# Designing a minibinder against a Paenibacillus HEPN domain protein

The target is a HEPN domain-containing protein from Paenibacillus, possibly just one domain of it.

Target sequence: MVEIKERLLVLKMHEDVCYSICLYMLQCETMACEAAKAALYNLMKCDSFFVEDSHTKSILLRKESMKCALQLVKLKS

The site is mostly helical. It includes a nonpolar stretch at target Y24, M25 and L26, and a second stretch where M66, L70 and V73 lie among the basic R62, K63 and K74.

The 90-residue starting binder: MEAFSERLAERAFQSDGGPDIIFDALNYEDLEELDFEIEEILDELRDDPDHGSRKSRRMYRRLSELLRPVKRRLEQYRKSADGSHRKKRR

Co-folded model of the target and the binder:
């Protein structure tokens, strides 16, 4: 179990990558920002994310980023 | 969040893998799910009465472009597994 403060620090380390993935997928800065925020919010609640190794974290981050980007397209379509 | 580093996007673009590098971390099942979801969205955009809007056309084009590296990565997974399996086949 990882404390909220530490979770926020970990997520801040991944903000740039999360946004970059969403931006790559959507090529729209406004939508990428919205999708990245949603992805980070979801990862904040994912207990396993914070205890996984770097490789698994990268996989989970990419999955959630892409999922949120596509969900945002569905909502705005 | 608006202070996100464009350098990570450039690094992904500059690496030898290009756009495919984003999908390298995903396993076969996750890539299939991604492929399915993108296809579903493309079908919805195509059937939408507002399909001709500039925003809708841009998004359709972008997601269509994304399918290529996704399907290429899926084929790489199948080729690796099928290659071993095919060598056993007579």
């Amino acid at each position: 179990m990882v404390e909220i403060k530490e979770r926020l620090l970990v997520l801040k380390m991944h903000e740039d990558v999360c946004y970059s993935i969403c931006l790559y997928m959507l090529q729209c800065e406004t939508m990428a920002c919205e999708a990245a925020k949603a992805a980070l919010y979801n990862l904040m609640k994912c207990d396993s994310f914070f205890v996984e190794d770097s490789h698994t974290k990268s996989i989970l981050l990419r999955k959630e980023s892409m999922k949120c980007a596509l969900q945002l397209v569905k909502l705005k379509s | 969040m608006e202070a996100f580093s464009e350098r990570l996007a450039e690094r992904a673009f500059q690496s030898d893998g290009g756009p495919d590098i984003i999908f390298d971390a995903l396993n076969y099942e996750d890539l299939e799910e991604l492929d399915f979801e993108i296809e579903e969205i493309l079908d919805e955009l195509r059937d939408d009465p507002d399909h001709g809007s500039r925003k809708s056309r841009r998004m359709y084009r972008r997601l269509s472009e994304l399918l290529r590296p996704v399907k290429r990565r899926l084929e790489q997974y199948r080729k690796s597994a099928d290659g071993s399996h095919r060598k056993k086949r007579r």

All structures are computed, and each effect reflects a model's judgment of the interface, not a measurement. Every variant is made from the baseline, the best design so far, and compared with it.

## Binder helices 2 and 4

Basically, M1->W + F4->K + E6->L + L63->Y is predicted to push binding sharply downward. Binder L63 only grazes target L70 and V73, whereas the larger tyrosine rests on V73 and hydrogen-bonds to the target M25 backbone. The other three positions touch the target lightly at most. The pose shifts, and binder F23 and I38 lose their hold on target Y24, M66 and L70, perhaps outweighing the new bond.

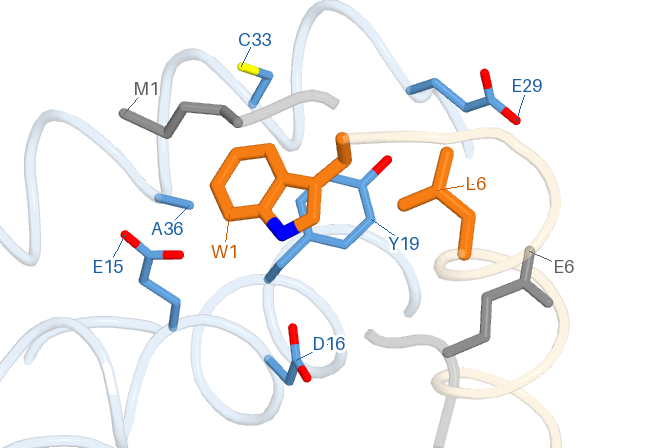
M1->W and E6->L near target D16, Y19 and E29, with the old binder laid onto the new pose; old side chains are gray, new ones orange and target residues blue. In every panel, a dashed line is a polar contact in that particular model; the description keeps to bonds found in a majority of the models.

For this binder, M1->Q + P19->L + L63->K + P69->F is expected to hinder binding severely. The model cannot place the variant reliably, so only the old contacts can guide us. Binder P19 in helix 2 lies against target Y24, and P69 in helix 4 brushes it. Lysine at binder 63 would bring a charge near the nonpolar target L70 and V73, one possible cost.

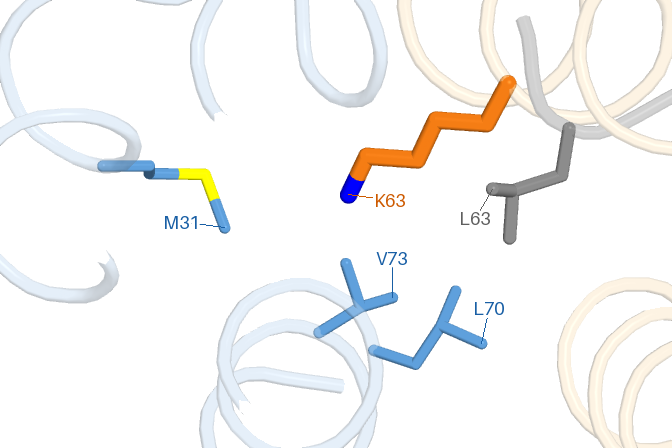
L63->K near target M31, L70 and V73, with the variant laid onto the earlier pose.

The complex with the binder bearing F4->M + P19->M + L26->W is predicted to be looser than with the baseline. Methionine at binder 19 keeps the contact with target Y24. In the following loop, tryptophan at binder 26 stays on target M66 but trades target K63 for R62. Binder F23 also leaves target Y24, so the bulkier side chains may disturb their neighbors.

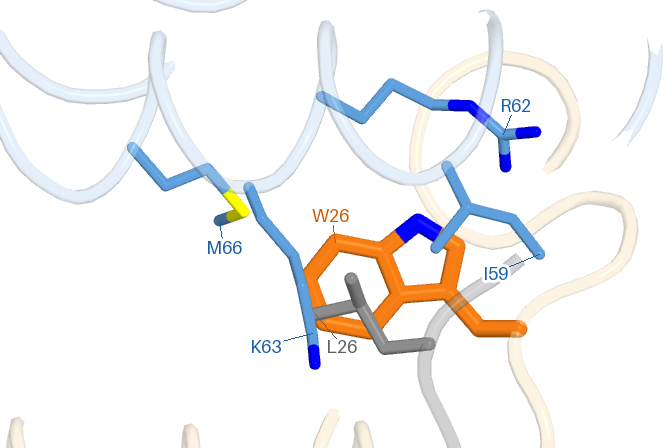
L26->W beside target I59, R62, K63 and M66.

## Binder helix 3 and target K63 and M66

As a result of E2->D + D30->G + E37->R, predicted affinity decreases steeply, and no dependable pose emerges. Binder D30 forms a salt bridge with target K63, which glycine cannot do. Binder E37 sits loosely by target L70 and K74, where arginine would face a like charge. Both changes plausibly work against this basic surface.

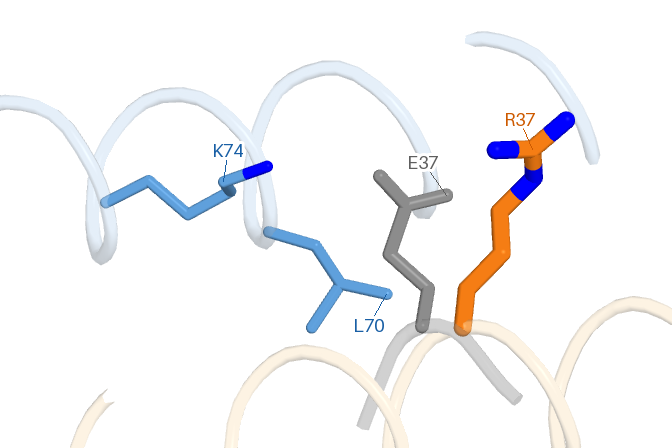
E37->R near target L70 and K74.

With P19->N + F23->L + D30->G + L34->M in place, the binder is predicted to underperform the baseline by a wide margin. Its placement is uncertain. Besides removing the same salt bridge, the changes alter binder P19, F23 and L34, which together cover target Y24 and M66. No single loss can be blamed.

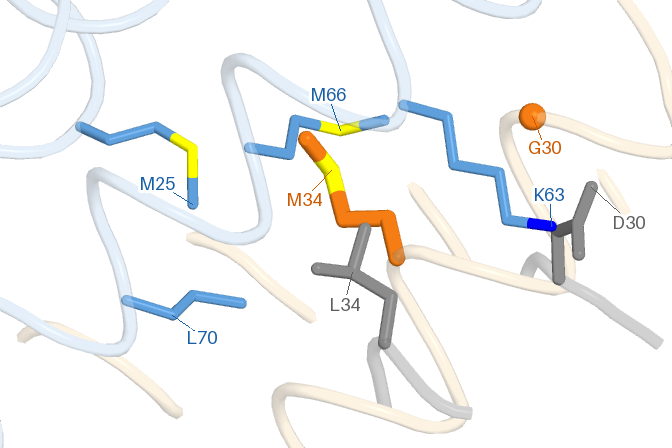
L34->M and D30->G with target M25, K63, M66 and L70.

Should M1->D + L34->I + L66->Y be made, recognition of the target is expected to deteriorate greatly. In the baseline, binder L34 meets target M66, and binder L66 in helix 4 nestles against target Y24 and M25. A branched isoleucine or a larger, more polar tyrosine may fit these nonpolar spots poorly, though there is no trustworthy pose to check.

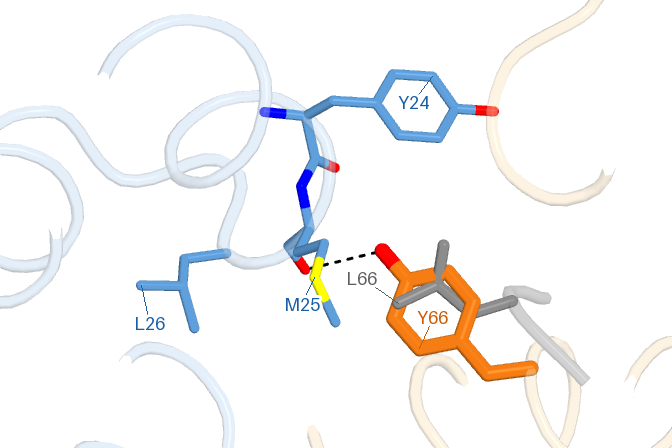
L66->Y near target Y24, M25 and L26.

Basically, M1->A + E6->Q + D30->R pushes predicted binding far downward, and the binder finds no settled placement. Of the three original residues, only binder D30 contacts the target steadily. Arginine would turn its attraction to target K63 into repulsion. Both glycine and arginine here accompany large losses, suggesting that the acid matters, although neither is tested alone.

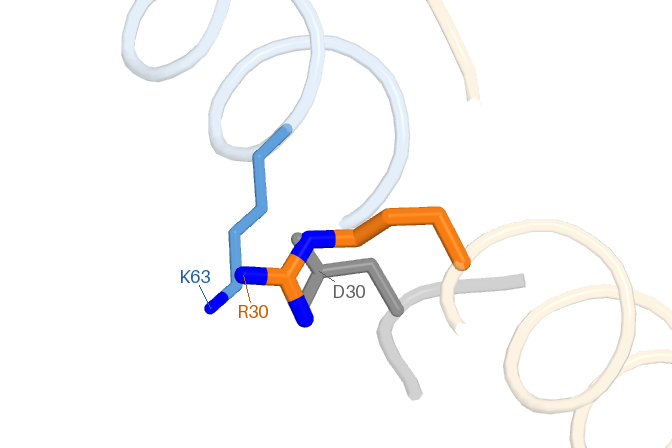
D30->R near target K63.

## The loop after helix 2 and the surrounding helices

For this binder, G18->D + A25->W + E44->A is predicted to help binding. Binder A25 touches only target R62, while tryptophan spreads across target H55, S58, I59 and R62. Binder D18 makes no lasting contact, and A44 gives up a faint one with target K74. The broader coverage may compensate for a lost backbone hydrogen bond from binder I21 to target R62. This variant becomes the baseline.

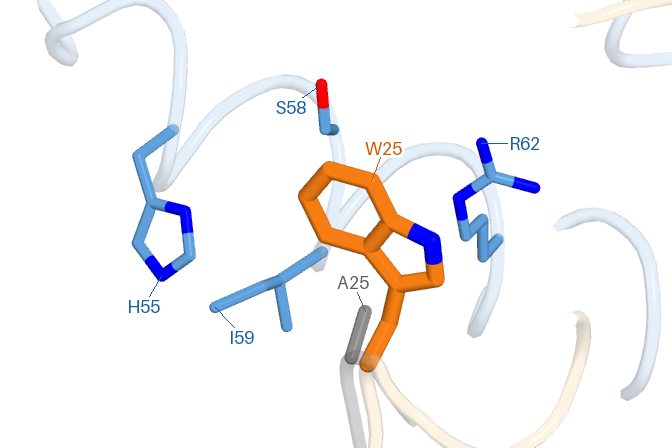
A25->W with target H55, S58, I59 and R62.

The complex with the binder bearing I22->G + E37->D + M59->V is likely much looser than with the baseline, according to the model. Glycine at binder 22 abandons target Y24 and M66. Valine at binder 59 keeps target M31 and V73 but not L26, and binder 37 still only skims target L70. The pose shifts, bringing helix 1 against target E15 and L40 while binder W25 leaves target H55 and S58. Trimming two nonpolar side chains together may unseat this baseline.

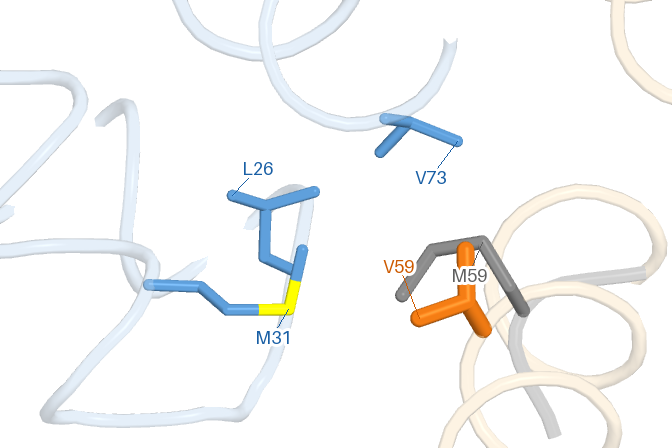
M59->V with target L26, M31 and V73.

As a result of F13->K + L26->M + I41->F + R62->Y, computed affinity falls sharply, with no reliable pose. Binder R62 normally hydrogen-bonds to the backbone of target Y24 and M25, an arrangement tyrosine is unlikely to reproduce. Phenylalanine could also crowd the spot where binder I41 meets target L70 and K74. The change at binder 26 alters a contact with target K63 and M66 too, so the cause stays open.

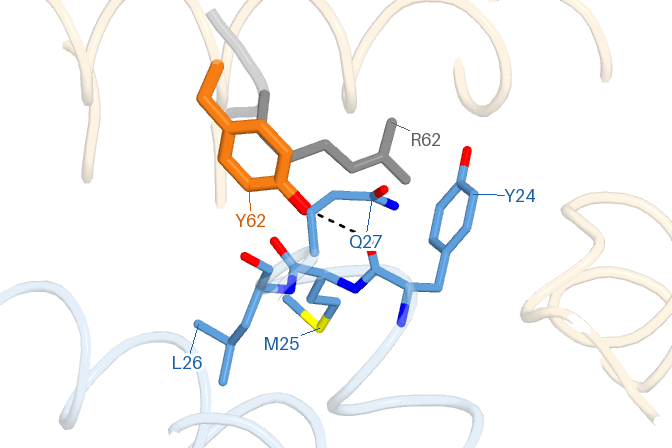
R62->Y near target Y24, M25, L26 and Q27.

With A12->K + F13->H + I22->Y + L45->H in place, the binder is expected to fall far short of the baseline. Binder I22 is the only one of these residues firmly on the target, at Y24 and M66, while binder L45 just reaches target S77. Tyrosine may be too large at 22, but the model offers no convincing placement to confirm it.

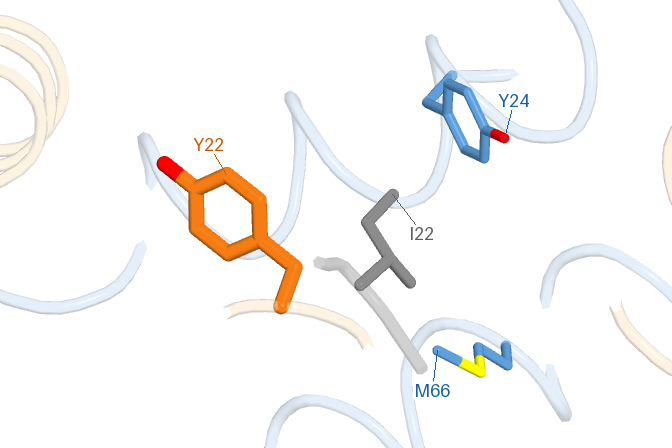
I22->Y near target Y24 and M66, with the variant laid onto the earlier pose.

Should F4->R + F13->Y + W25->G + E37->D be made, recognition is predicted to improve. Glycine surrenders the tryptophan's broad contact, keeping only a light touch on target I59. However, the backbones of binder I21, I22 and D24 now hydrogen-bond to target R62, perhaps because the loop is freer to approach. Binder D37 gains a salt bridge with target K74, which it did not form in the earlier, shifted variant. The helix 1 changes stay off the target. All four changes enter the baseline, showing that a large side chain at 25 is dispensable.

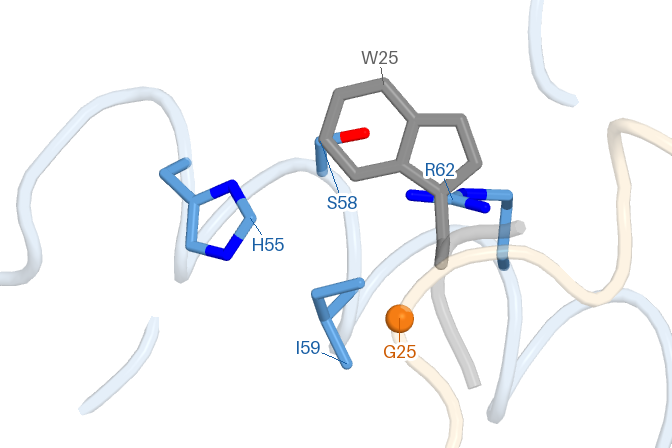
W25->G with target H55, S58, I59 and R62.

## Binder helix 1 and the patch around target V73

Basically, E2->R + A9->I sends modelled binding steeply downward. Binder 2 has no stable contact before or after, and binder 9 loses only a marginal one with target S20. Yet the binder adopts a different pose. These local contacts do not explain the result.

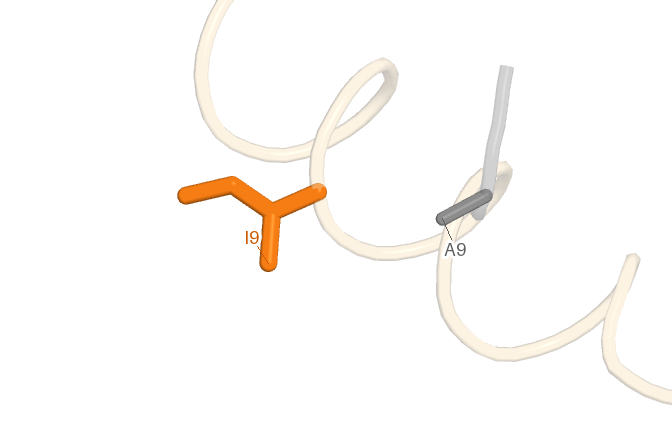
A9->I, with the old binder laid onto the new pose and no target residue close enough to draw.

For this binder, A3->T + M59->V is predicted to hinder binding. Binder 3 remains off the target. The long, flexible binder M59 reaches target L26, M31 and V73, while valine reaches only V73. Reduced coverage of this nonpolar patch is the likeliest explanation in this setting.

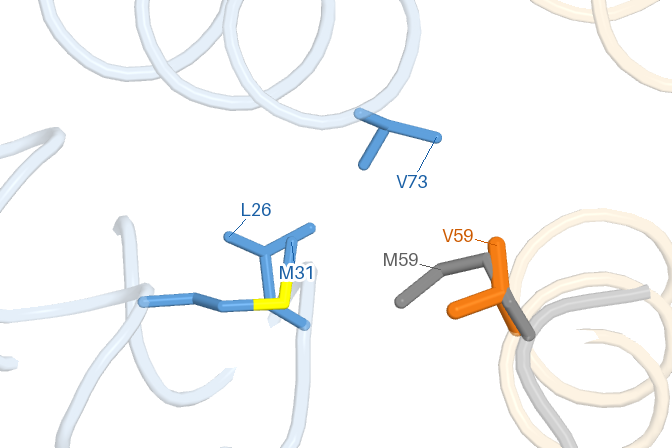
M59->V beside target L26, M31 and V73.

The complex with the binder bearing I41->A + L45->V is predicted to be tighter than with the baseline. Binder I41 touches target L70, V73 and K74, whereas alanine keeps only V73, and binder V45 lightly meets target V73 and S77. Smaller side chains may let helix 3 settle differently, since binder D37 now lies against target L70 and binder E40 against target K74. Binder R58 also gains a hydrogen bond to the target Q27 backbone. Binder L26 leaves target M66, and binder R62 loses its bond to target M25. Both changes are carried forward.

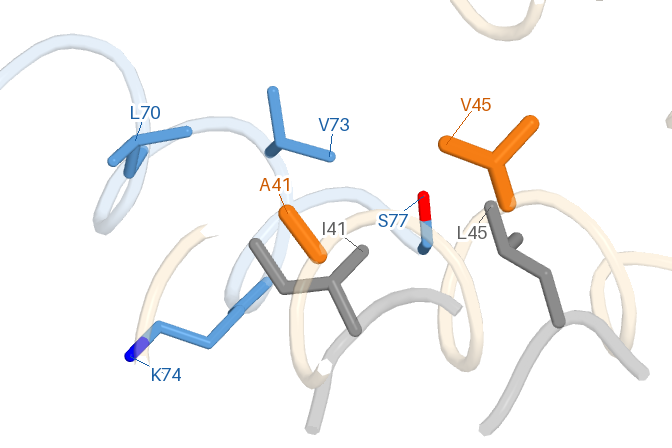
I41->A and L45->V with target L70, V73, K74 and S77.

## Around target Y24, M66 and L70

As a result of S15->P + P19->I + I22->G, predicted affinity roughly holds. Glycine at binder 22 loses the backbone bond to target R62 and most of the contact with target M66, and binder 15 loses a faint touch on target Y24. Isoleucine at binder 19 stays on target Y24, joined by binder I21, which may compensate. So I22 is not indispensable in every context. The baseline is kept.

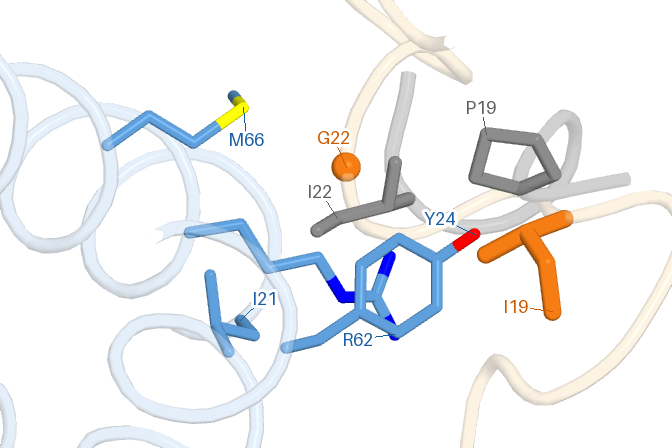
I22->G and P19->I with target I21, Y24, R62 and M66.

With M59->V + R62->V + R90->Q in place, the binder about matches the baseline in predicted binding. Binder V59 now meets target L26 and Q27 instead of M31 and V73. Binder V62 retains target Y24 and Q27 but loses the backbone hydrogen bond, and both it and binder L63 leave target M25. Binder 90 stays clear of the target. The contacts do not show why these losses are tolerated, but the cost of valine at 59 appears to depend on context. The baseline stands.

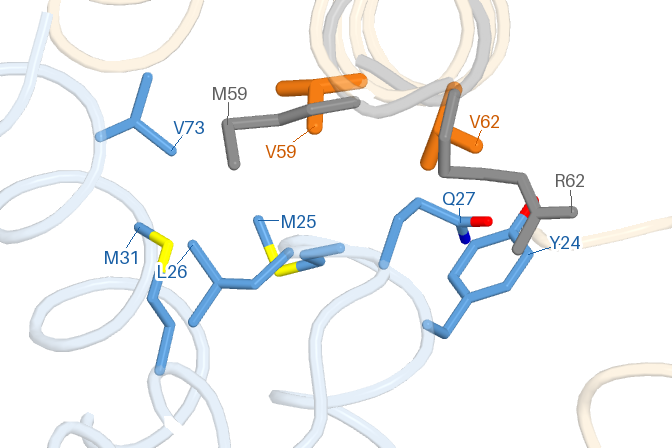
M59->V and R62->V with target Y24, M25, L26, Q27, M31 and V73.

Should L34->I + D37->G + V45->P + D48->N be made, recognition is expected to deteriorate. Binder I34 adds target L70 to its M66 contact, and binder N48 swaps target S77 for a hydrogen bond to the target K76 backbone. However, glycine at binder 37 removes the salt bridge with target K74, and proline at 45 leaves the target and may distort helix 3. Binder P19, L26 and R58 also lose contacts. These losses probably outweigh the gains, and the changes are dropped.

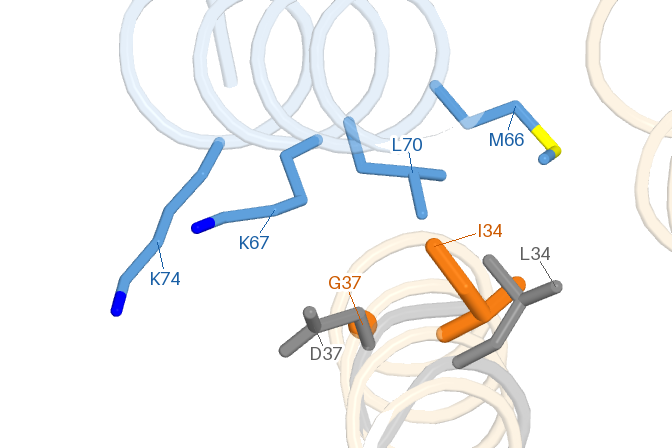
L34->I and D37->G with target M66, K67, L70 and K74.

## The interface as a whole

The best design is the baseline established by I41->A + L45->V. Relative to the start, it also carries F4->R + F13->Y + G18->D + A25->G + E37->D + E44->A. Its predicted binding is far better than the starting binder's, and its interface is modelled with confidence.

Final sequence: MEARSERLAERAYQSDGDPDIIFDGLNYEDLEELDFDIEEALDAVRDDPDHGSRKSRRMYRRLSELLRPVKRRLEQYRKSADGSHRKKRR

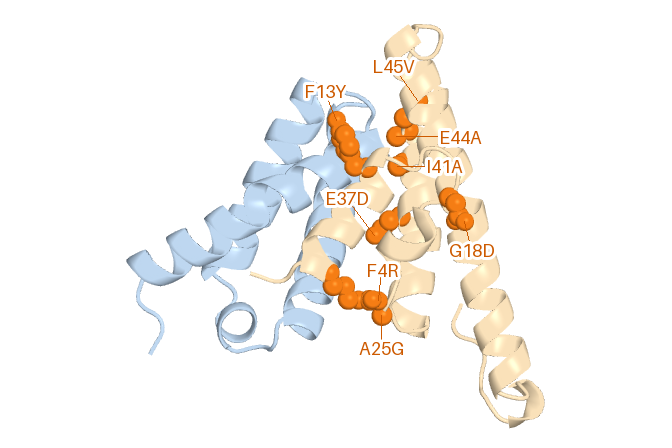
The final complex, with the target pale blue, the binder pale orange and side chains that differ from the start as orange spheres.

The predictions favor nonpolar coverage of the target's nonpolar residues. Binder P19 sits on target Y24, binder I22, F23 and L34 on target M66, and binder I38 on target L70. Binder L63 and L66 cover target M25, and binder M59 spans target L26, M31 and V73.

They also favor acids opposite the target's lysines, with binder D30 facing K63 and binder D37 and E40 facing K74. Small residues at binder 25, 41, 44 and 45 suit the best design, in which the binder backbone at 22 and 24 bonds to target R62. Binder R58 and R62 bond to the target backbone, though binder R62 is replaceable in at least one combination.

The predictions discourage glycine or arginine at binder 30 and 37, and new aromatic bulk at binder 22, 26, 41, 62, 63 and 66. Because every variant combines changes, these preferences are inferences that no single substitution confirms.